The antibody covered a surface made of a charged helix, the loop leading into it and the neighbouring strands of a bacterial TusA-related sulfurtransferase. Every structure and binding outcome described here came from a model, and none was measured.

Target sequence: MATKVLDITKEHCPMTFVKTKIELSKLQPGDTLEVLLTEGEPLDNVPRNAKEQGYNVLAVEHVDGPIYKVSLAVEAK

Starting Fv: VH: QVQLQESGPGLVKPSQTLSLTCSFSGFDPSSKVVRDGWIRQPSGKGLEWLAHIYGGGSKYYNPSLKSRLTISKDTSKNQVSLKITSVTAADTAVYFCARLEFGPRLSGSWGQGTLVTVSS VL: DIQMTQSTSSLSASVGDRVTITCRASQSISSSLNWYQQKPGKAVKLLIYWADRLQSGVPSRFSGSGSGTDYTLTISSLQQEDFATYFCQQSNSYPFTFGQGTKLEIK

Predicted starting complex, target first:
Amino acid sequence: MATKVLDITKEHCPMTFVKTKIELSKLQPGDTLEVLLTEGEPLDNVPRNAKEQGYNVLAVEHVDGPIYKVSLAVEAK
Amino acid sequence: QVQLQESGPGLVKPSQTLSLTCSFSGFDPSSKVVRDGWIRQPSGKGLEWLAHIYGGGSKYYNPSLKSRLTISKDTSKNQVSLKITSVTAADTAVYFCARLEFGPRLSGSWGQGTLVTVSS
Amino acid sequence: DIQMTQSTSSLSASVGDRVTITCRASQSISSSLNWYQQKPGKAVKLLIYWADRLQSGVPSRFSGSGSGTDYTLTISSLQQEDFATYFCQQSNSYPFTFGQGTKLEIK
Repeated sequence: MATKVLDITKEHCPMTFVKTKIELSKLQPGDTLEVLLTEGEPLDNVPRNAKEQGYNVLAVEHVDGPIYKVSLAVEAK
Repeated sequence: QVQLQESGPGLVKPSQTLSLTCSFSGFDPSSKVVRDGWIRQPSGKGLEWLAHIYGGGSKYYNPSLKSRLTISKDTSKNQVSLKITSVTAADTAVYFCARLEFGPRLSGSWGQGTLVTVSS
Repeated sequence: DIQMTQSTSSLSASVGDRVTITCRASQSISSSLNWYQQKPGKAVKLLIYWADRLQSGVPSRFSGSGSGTDYTLTISSLQQEDFATYFCQQSNSYPFTFGQGTKLEIK
């Protein structure tokens, strides 16, 4: 089981989810993708888009300042 | 389950500043705050979103009122506040605060609301 | 701004009925749709988030569906306590906006 990290804190929509989707497509079953993103529209939209694409949203956690960490997995539902 | 309580002045005169406070209690330690916000409802009318403040401090305002709105938080008091400057009768409404949290899933909670009347 | 339209402002039904309430967005909101229940004298309750996810503690007779611009809230078997006003809200982009509400009246 591997944990991979993606930092999109410097991105704006739609690139926030585009980059997230690319990294999600590389995951193997049992892997976790931890996405670092900013609060506001990225925080509201990335988890929802991931769920809409069939990925599992495991956690949403505040890290520091405006930065949140969203944990995603390929095992949807 | 988090509990929210609005506190406000009840009556405000036109041109003054309306100040509201939301107090939070009953925290679930397994849930993390995503954002807090304010919503209002004029009598017999729909809901209007006013502002959000995120757990990290980023602030968002309804652009129709943005120049008049200030949202802030005081983490030591577990409070979120809203100020609306230069009020008119159009600002008469019930004001609600709300919190969005994430644990294993999203959880949204609202207060019961507090009526603010703007009258001479 | 994204306008949210609930085409029905008031709806009457009997206990036990299946009820649907619709909500339309002026542009795609990609399932960023919440449903709320408002009762007089009580705090507003979140029922459904992300179009189809049930909030903890909400009875399973409530469900949400839809995508793009068209969304529905369904109550599979209406109960006395379901008399309320129901609002949809988009959270896709700021400013967040609400539908005007559908008042559900029970005979």

Numbering is sequential along each chain. Antibody residues carry HC or LC for heavy or light chain, and unprefixed residues belong to the target. At the outset, CDR-H1 and CDR-H2 faced the acidic stretch from Glu39 to Asp44, CDR-H3 lay against the strand around Val60, and the light chain met Arg48, Lys51 and Glu52 on the helix. Each step was made on the best design so far, the baseline, and compared with it.

In the first step, LC S30Y was predicted to weaken binding severely. LC Ser30, in CDR-L1, had hydrogen-bonded to Arg48 through its backbone, and with tyrosine there the complex could not be modelled reliably. Tyrosine has the same backbone atoms to offer, so the difficulty was probably in accommodating its ring.

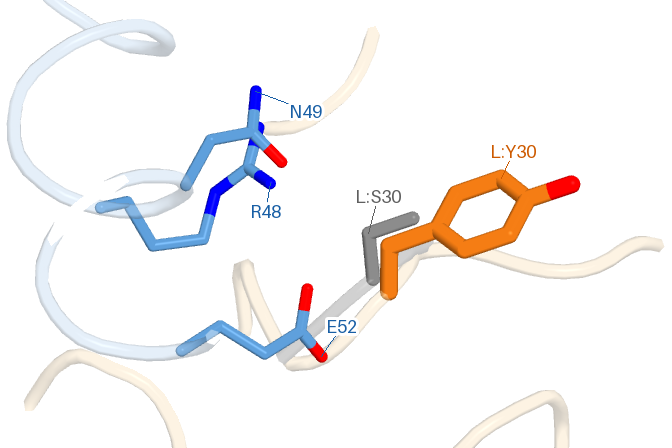
LC S30Y near Arg48, Asn49 and Glu52, with the old side chain gray, the new one orange and target residues blue. The close-ups each come from a single predicted structure, whose polar contacts are dashed; the text follows the consensus of the predictions, so the two can differ.

Introducing HC G103A + LC I29V + LC S91D gave much tighter predicted binding, and this became the baseline. The original residues, in CDR-H3, CDR-L1 and CDR-L3, had only grazed Leu58, Arg48 and Asn45 respectively, and their replacements made no consistent contact. Elsewhere, HC Ser31 gained a backbone-to-backbone hydrogen bond with His62, while LC Tyr94 lost its packing against Glu41. These contacts did not readily explain so large a gain, and no single substitution could be credited.

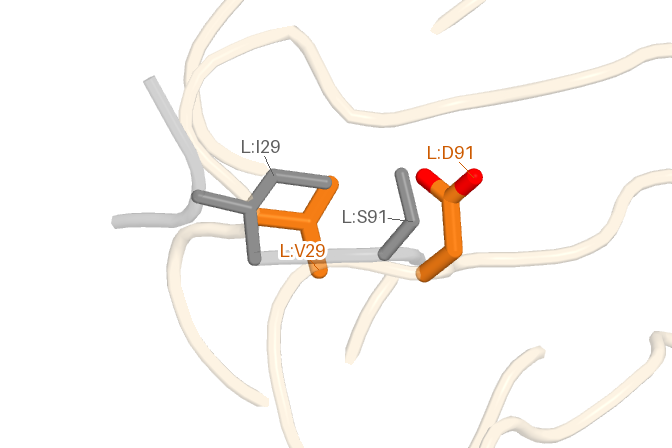
LC S91D and LC I29V, with no target residue near enough to be drawn.

With HC S58H in place, modelled binding fell sharply. HC Ser58, in CDR-H2, had held Glu39 through both its backbone and its hydroxyl. Histidine kept the backbone bond and the packing but lost the side-chain bond. The pose also shifted, breaking the backbone bonds from HC Ser31 to His62 and from HC Val33 to Tyr68. A short hydroxyl apparently fitted this carboxylate in a way the larger imidazole could not.

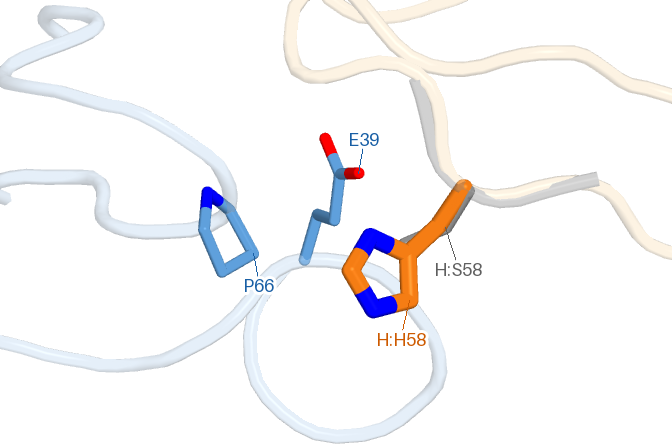
HC S58H beside Glu39 and Pro66.

For predicted binding, HC S31Q + HC F102I + LC S30Q was strongly detrimental. In the baseline, HC Phe102 had lain along Val57, Leu58, Ala59 and Val60, while HC Ser31 and LC Ser30 made backbone bonds to His62 and Arg48. The variant had no dependable pose. Isoleucine may have covered the hydrophobic strand less well than a flat ring, although either serine's enlargement could also have been responsible.

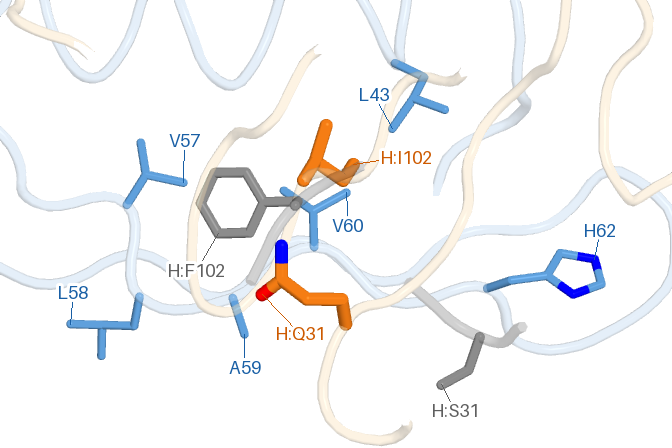
HC F102I and HC S31Q with Leu43, Val57 to Val60, and His62.

In the next step, HC G56Y + LC S30E was predicted to weaken binding greatly. Both original residues had bonded through the main chain, HC Gly56 to Glu39 and LC Ser30 to Arg48, and the new ones could not be placed with confidence. Glycine permits turns that other residues make poorly, so tyrosine may have distorted CDR-H2. That effect could not be separated from putting a larger, acidic residue near Glu52.

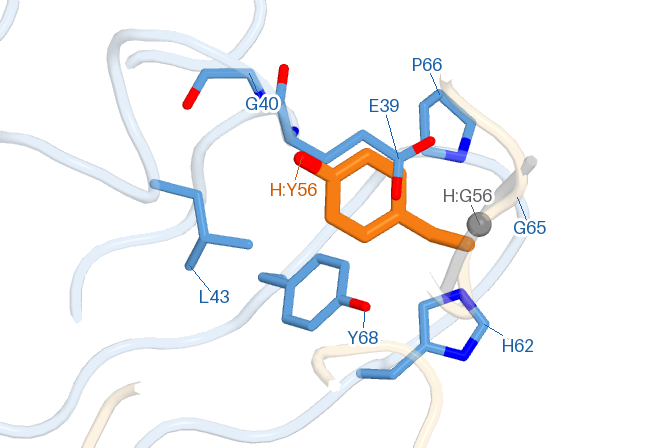
HC G56Y among target residues including Glu39, His62, Pro66 and Tyr68.

When HC Y54H + LC W50D was introduced, the model showed far looser binding. HC Tyr54 had rested against Glu39, Gly40, Leu43 and Asp44 and hydrogen-bonded to Asp44. LC Trp50, in CDR-L2, had covered Pro47, Arg48 and Lys51, with a backbone bond to Lys51. No convincing complex remained. Aspartate might seem a match for those basic residues, but their long aliphatic stems also make a good bed for an indole, and shrinking both aromatics probably cost too much packing.

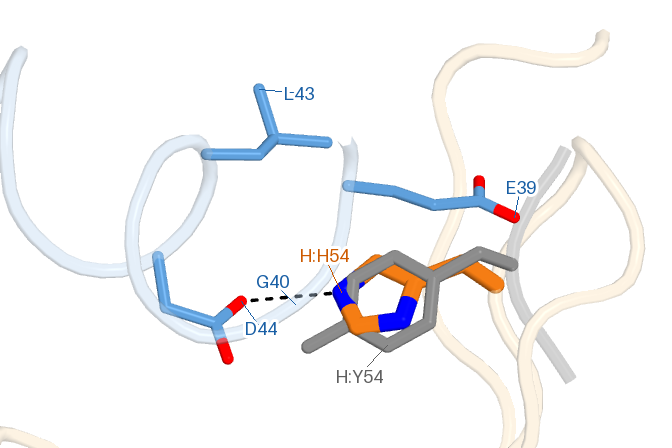
HC Y54H with Glu39, Gly40, Leu43 and Asp44.

With HC Y54R + HC Y60L in place, computed binding dropped steeply. This removed both the HC Tyr54 ring and the HC Tyr60 ring that had lain over Gly40, and left the docking uncertain. A glycine exposes a flat patch of backbone that suits aromatic cover. Arginine's attraction to the surrounding acids seemingly could not make up for the paired loss.

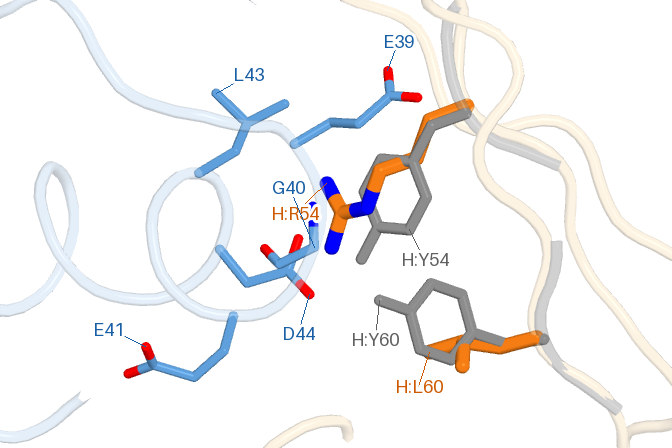
HC Y54R + HC Y60L with Glu39, Gly40, Glu41, Leu43 and Asp44.

The combination HC G56T + LC W50N + LC R53D was highly detrimental to predicted binding. LC Arg53 had leaned against Lys51 despite their like charges, so aspartate could in principle have relieved a repulsion. However, the step also put a branched residue into the turn at Glu39 and took the tryptophan off the helix. With no trustworthy pose, any benefit from the charge reversal was impossible to judge.

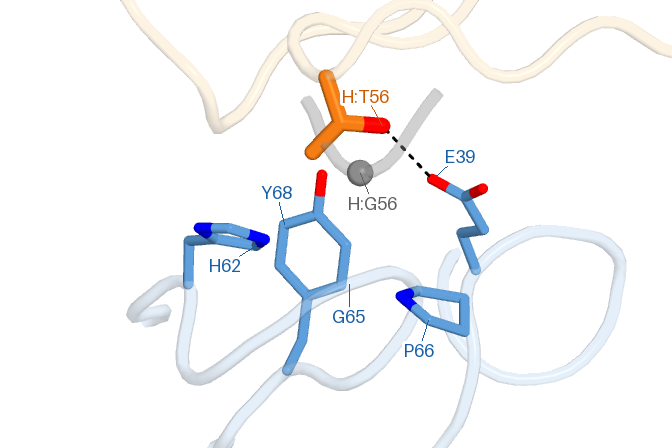
HC G56T with Glu39, His62, Gly65, Pro66 and Tyr68.

On its own, HC R35L was predicted to weaken binding drastically. HC Arg35, in CDR-H1, had formed a salt bridge with Asp44, and the leucine variant found no well-defined position on the target. Being shorter and uncharged, leucine presumably left that carboxylate in the interface without a counter-charge.

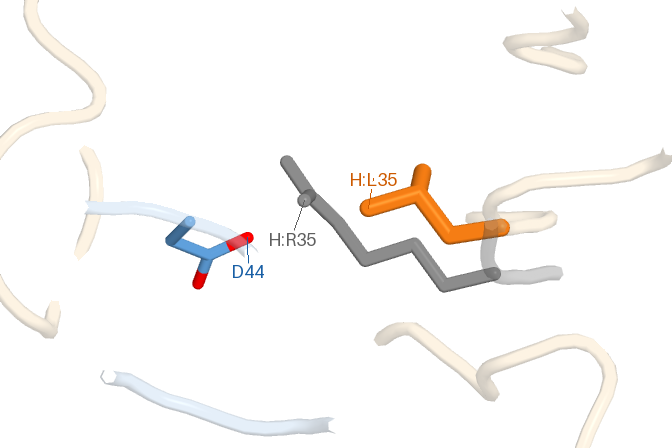
HC R35L with Asp44.

Introducing LC S32G produced tighter modelled binding, and the substitution was carried forward. LC Ser32 had packed against Arg48 and hydrogen-bonded to it, whereas glycine only brushed it. Across the interface, HC Lys32 gained packing against His62 and a backbone bond to Tyr68, and HC Val33 now met Glu61. In exchange, the backbone bonds of HC Ser31 and HC Val33 were lost, as was the contact of HC Val34 with Leu43. Making room beside Arg48 may have let the whole Fv settle more comfortably.

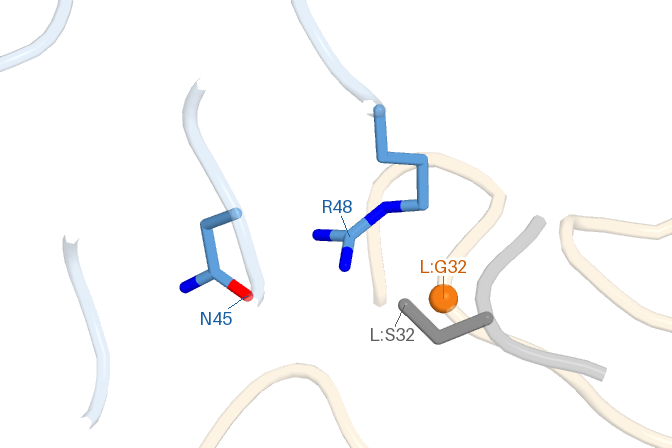
LC S32G with Asn45 and Arg48.

With LC S31T in place, predicted binding stayed about level, and the baseline kept its serine. LC Ser31 had hydrogen-bonded to Glu52 and packed against it, while threonine made only glancing contact with Arg48 and Glu52. That bond therefore seemed to contribute little, as often happens where water can take over.

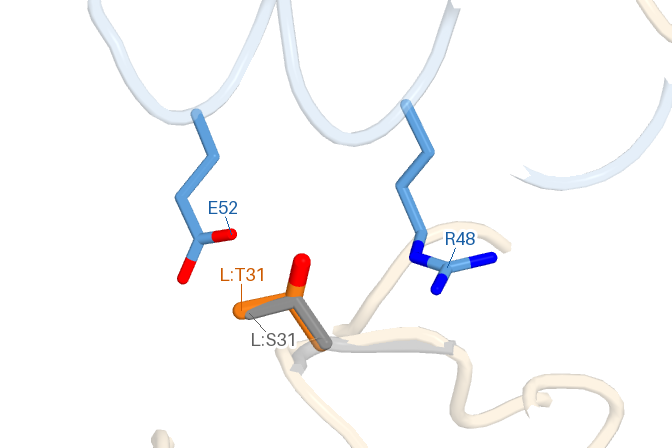
LC S31T with Arg48 and Glu52.

For computed binding, HC Y54R + HC G55N + LC S93F was very detrimental. HC Gly55 had only skimmed Glu39 and Tyr68, and LC Ser93 had scarcely reached Glu41, so the extensively engaged HC Tyr54 was the obvious suspect. Still, the variant gave no reliable structure, and added bulk at either of the other sites could have contributed.

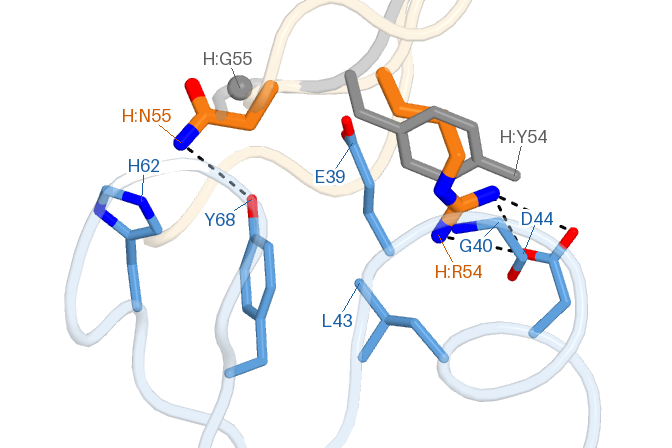
HC Y54R and HC G55N with target residues including Glu39, Leu43, Asp44 and Tyr68.

The pair LC V29I + LC S31N was predicted to leave binding essentially unchanged and was not kept. The restored LC Ile29 touched Arg48 as lightly as valine had, and LC Asn31 packed against Glu52 without the serine's hydrogen bond. This again suggested that the bond was dispensable, and hinted that LC Val29 mattered little by this stage.

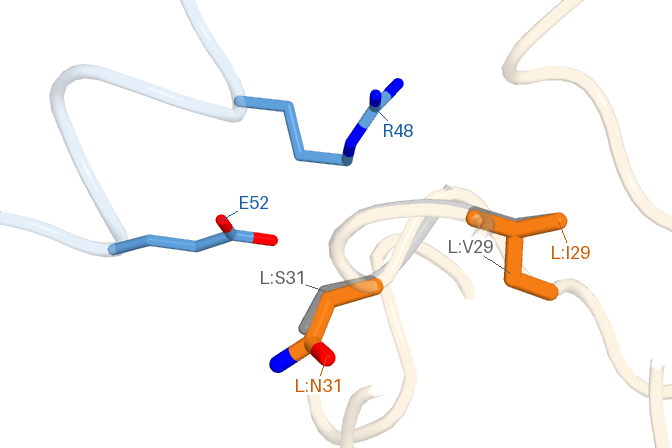
LC V29I + LC S31N with Arg48 and Glu52.

When LC G32E went in, predicted binding became far looser. Glycine had made only slight contact with Arg48, and although glutamate offered a possible salt bridge, no credible pose emerged. Glycine had outperformed serine and now glutamate, which suggested that space mattered more here than charge pairing. Repulsion from nearby Asp44 may have added to the penalty.

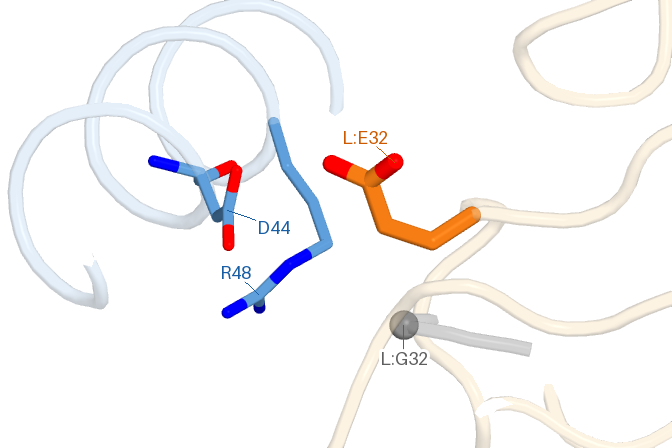
LC G32E with Asp44 and Arg48.

With HC R35Y in place, modelled binding fell a long way. The salt bridge to Asp44 gave way to a marginal contact. HC Lys32 also let go of His62 and Tyr68, and HC Val33 of Glu61, although HC Gly55 gained a backbone bond to Tyr68. Since neither leucine nor tyrosine could stand in for arginine, the positive charge was probably what counted.

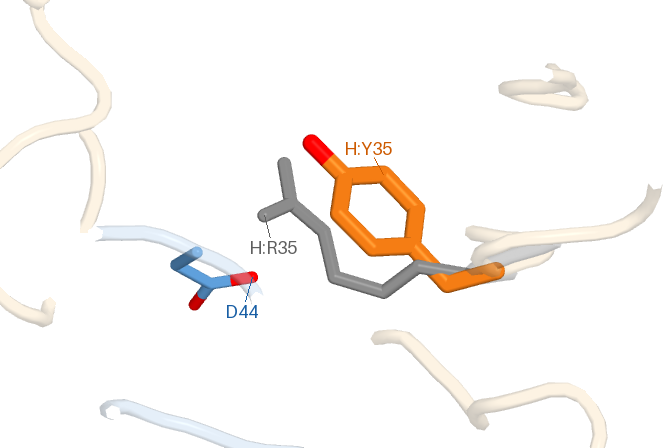
HC R35Y with Asp44.

For predicted binding, HC F102Y + HC A103G was beneficial, and the pair entered the baseline. HC Phe102 had by then been sitting against Leu43 and Val60. Tyrosine kept both contacts and also reached Asp44, packing against it and forming a hydrogen bond. HC Ala103 had grazed Val60, and the restored glycine grazed Val57 and Val60. The new hydroxyl was the likelier source of the gain, though glycine's flexibility may have helped to position it.

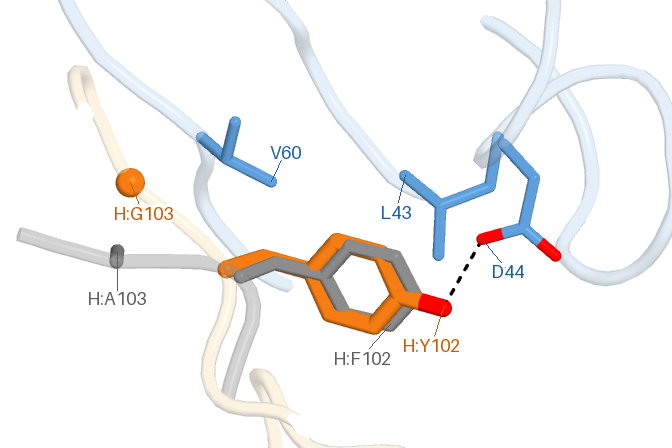
HC F102Y + HC A103G with Leu43, Asp44 and Val60.

This design was the best overall, with a confidently modelled interface and far better predicted binding than the start. Its net substitutions were HC F102Y + LC I29V + LC S32G + LC S91D.

Final Fv: VH: QVQLQESGPGLVKPSQTLSLTCSFSGFDPSSKVVRDGWIRQPSGKGLEWLAHIYGGGSKYYNPSLKSRLTISKDTSKNQVSLKITSVTAADTAVYFCARLEYGPRLSGSWGQGTLVTVSS VL: DIQMTQSTSSLSASVGDRVTITCRASQSVSSGLNWYQQKPGKAVKLLIYWADRLQSGVPSRFSGSGSGTDYTLTISSLQQEDFATYFCQQDNSYPFTFGQGTKLEIK

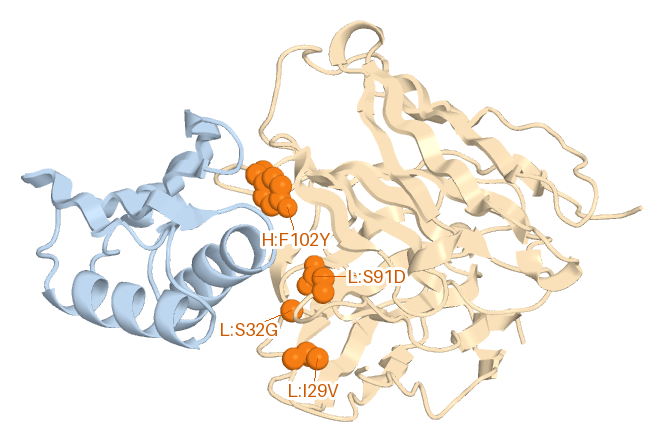
The whole final complex, with the target pale blue, the antibody pale orange and side chains that differ from the start as orange spheres.

Taken together, the predictions favoured a binder that surrounded Asp44 with a positive charge from HC Arg35 and hydroxyls from HC Tyr54 and HC Tyr102, whose rings also covered Leu43. At Glu39 they favoured a compact turn, with backbone bonds from HC Gly56 and HC Gly57 and a small hydroxyl at HC Ser58. Aromatic cover from HC Tyr60 on Gly40 and LC Trp50 on the helix looked worth keeping, although these, like HC Tyr54 and HC Gly56, were only ever replaced in combination. HC Lys32 and HC Val33 held the strands at Glu61, His62 and Tyr68.

Around Arg48, the predictions preferred small residues, LC Ser30 and LC Gly32, with LC Asn92 supplying a hydrogen bond in the final model. LC Asp52 paired with Lys51 and LC Tyr94 met Glu41, while LC Ser31 could give way to threonine or asparagine. The changes to avoid were removing the charge facing Asp44, stripping away aromatic surface, and adding bulk to the CDR-H2 turn or beside Arg48, even when the new side chain carried a complementary charge.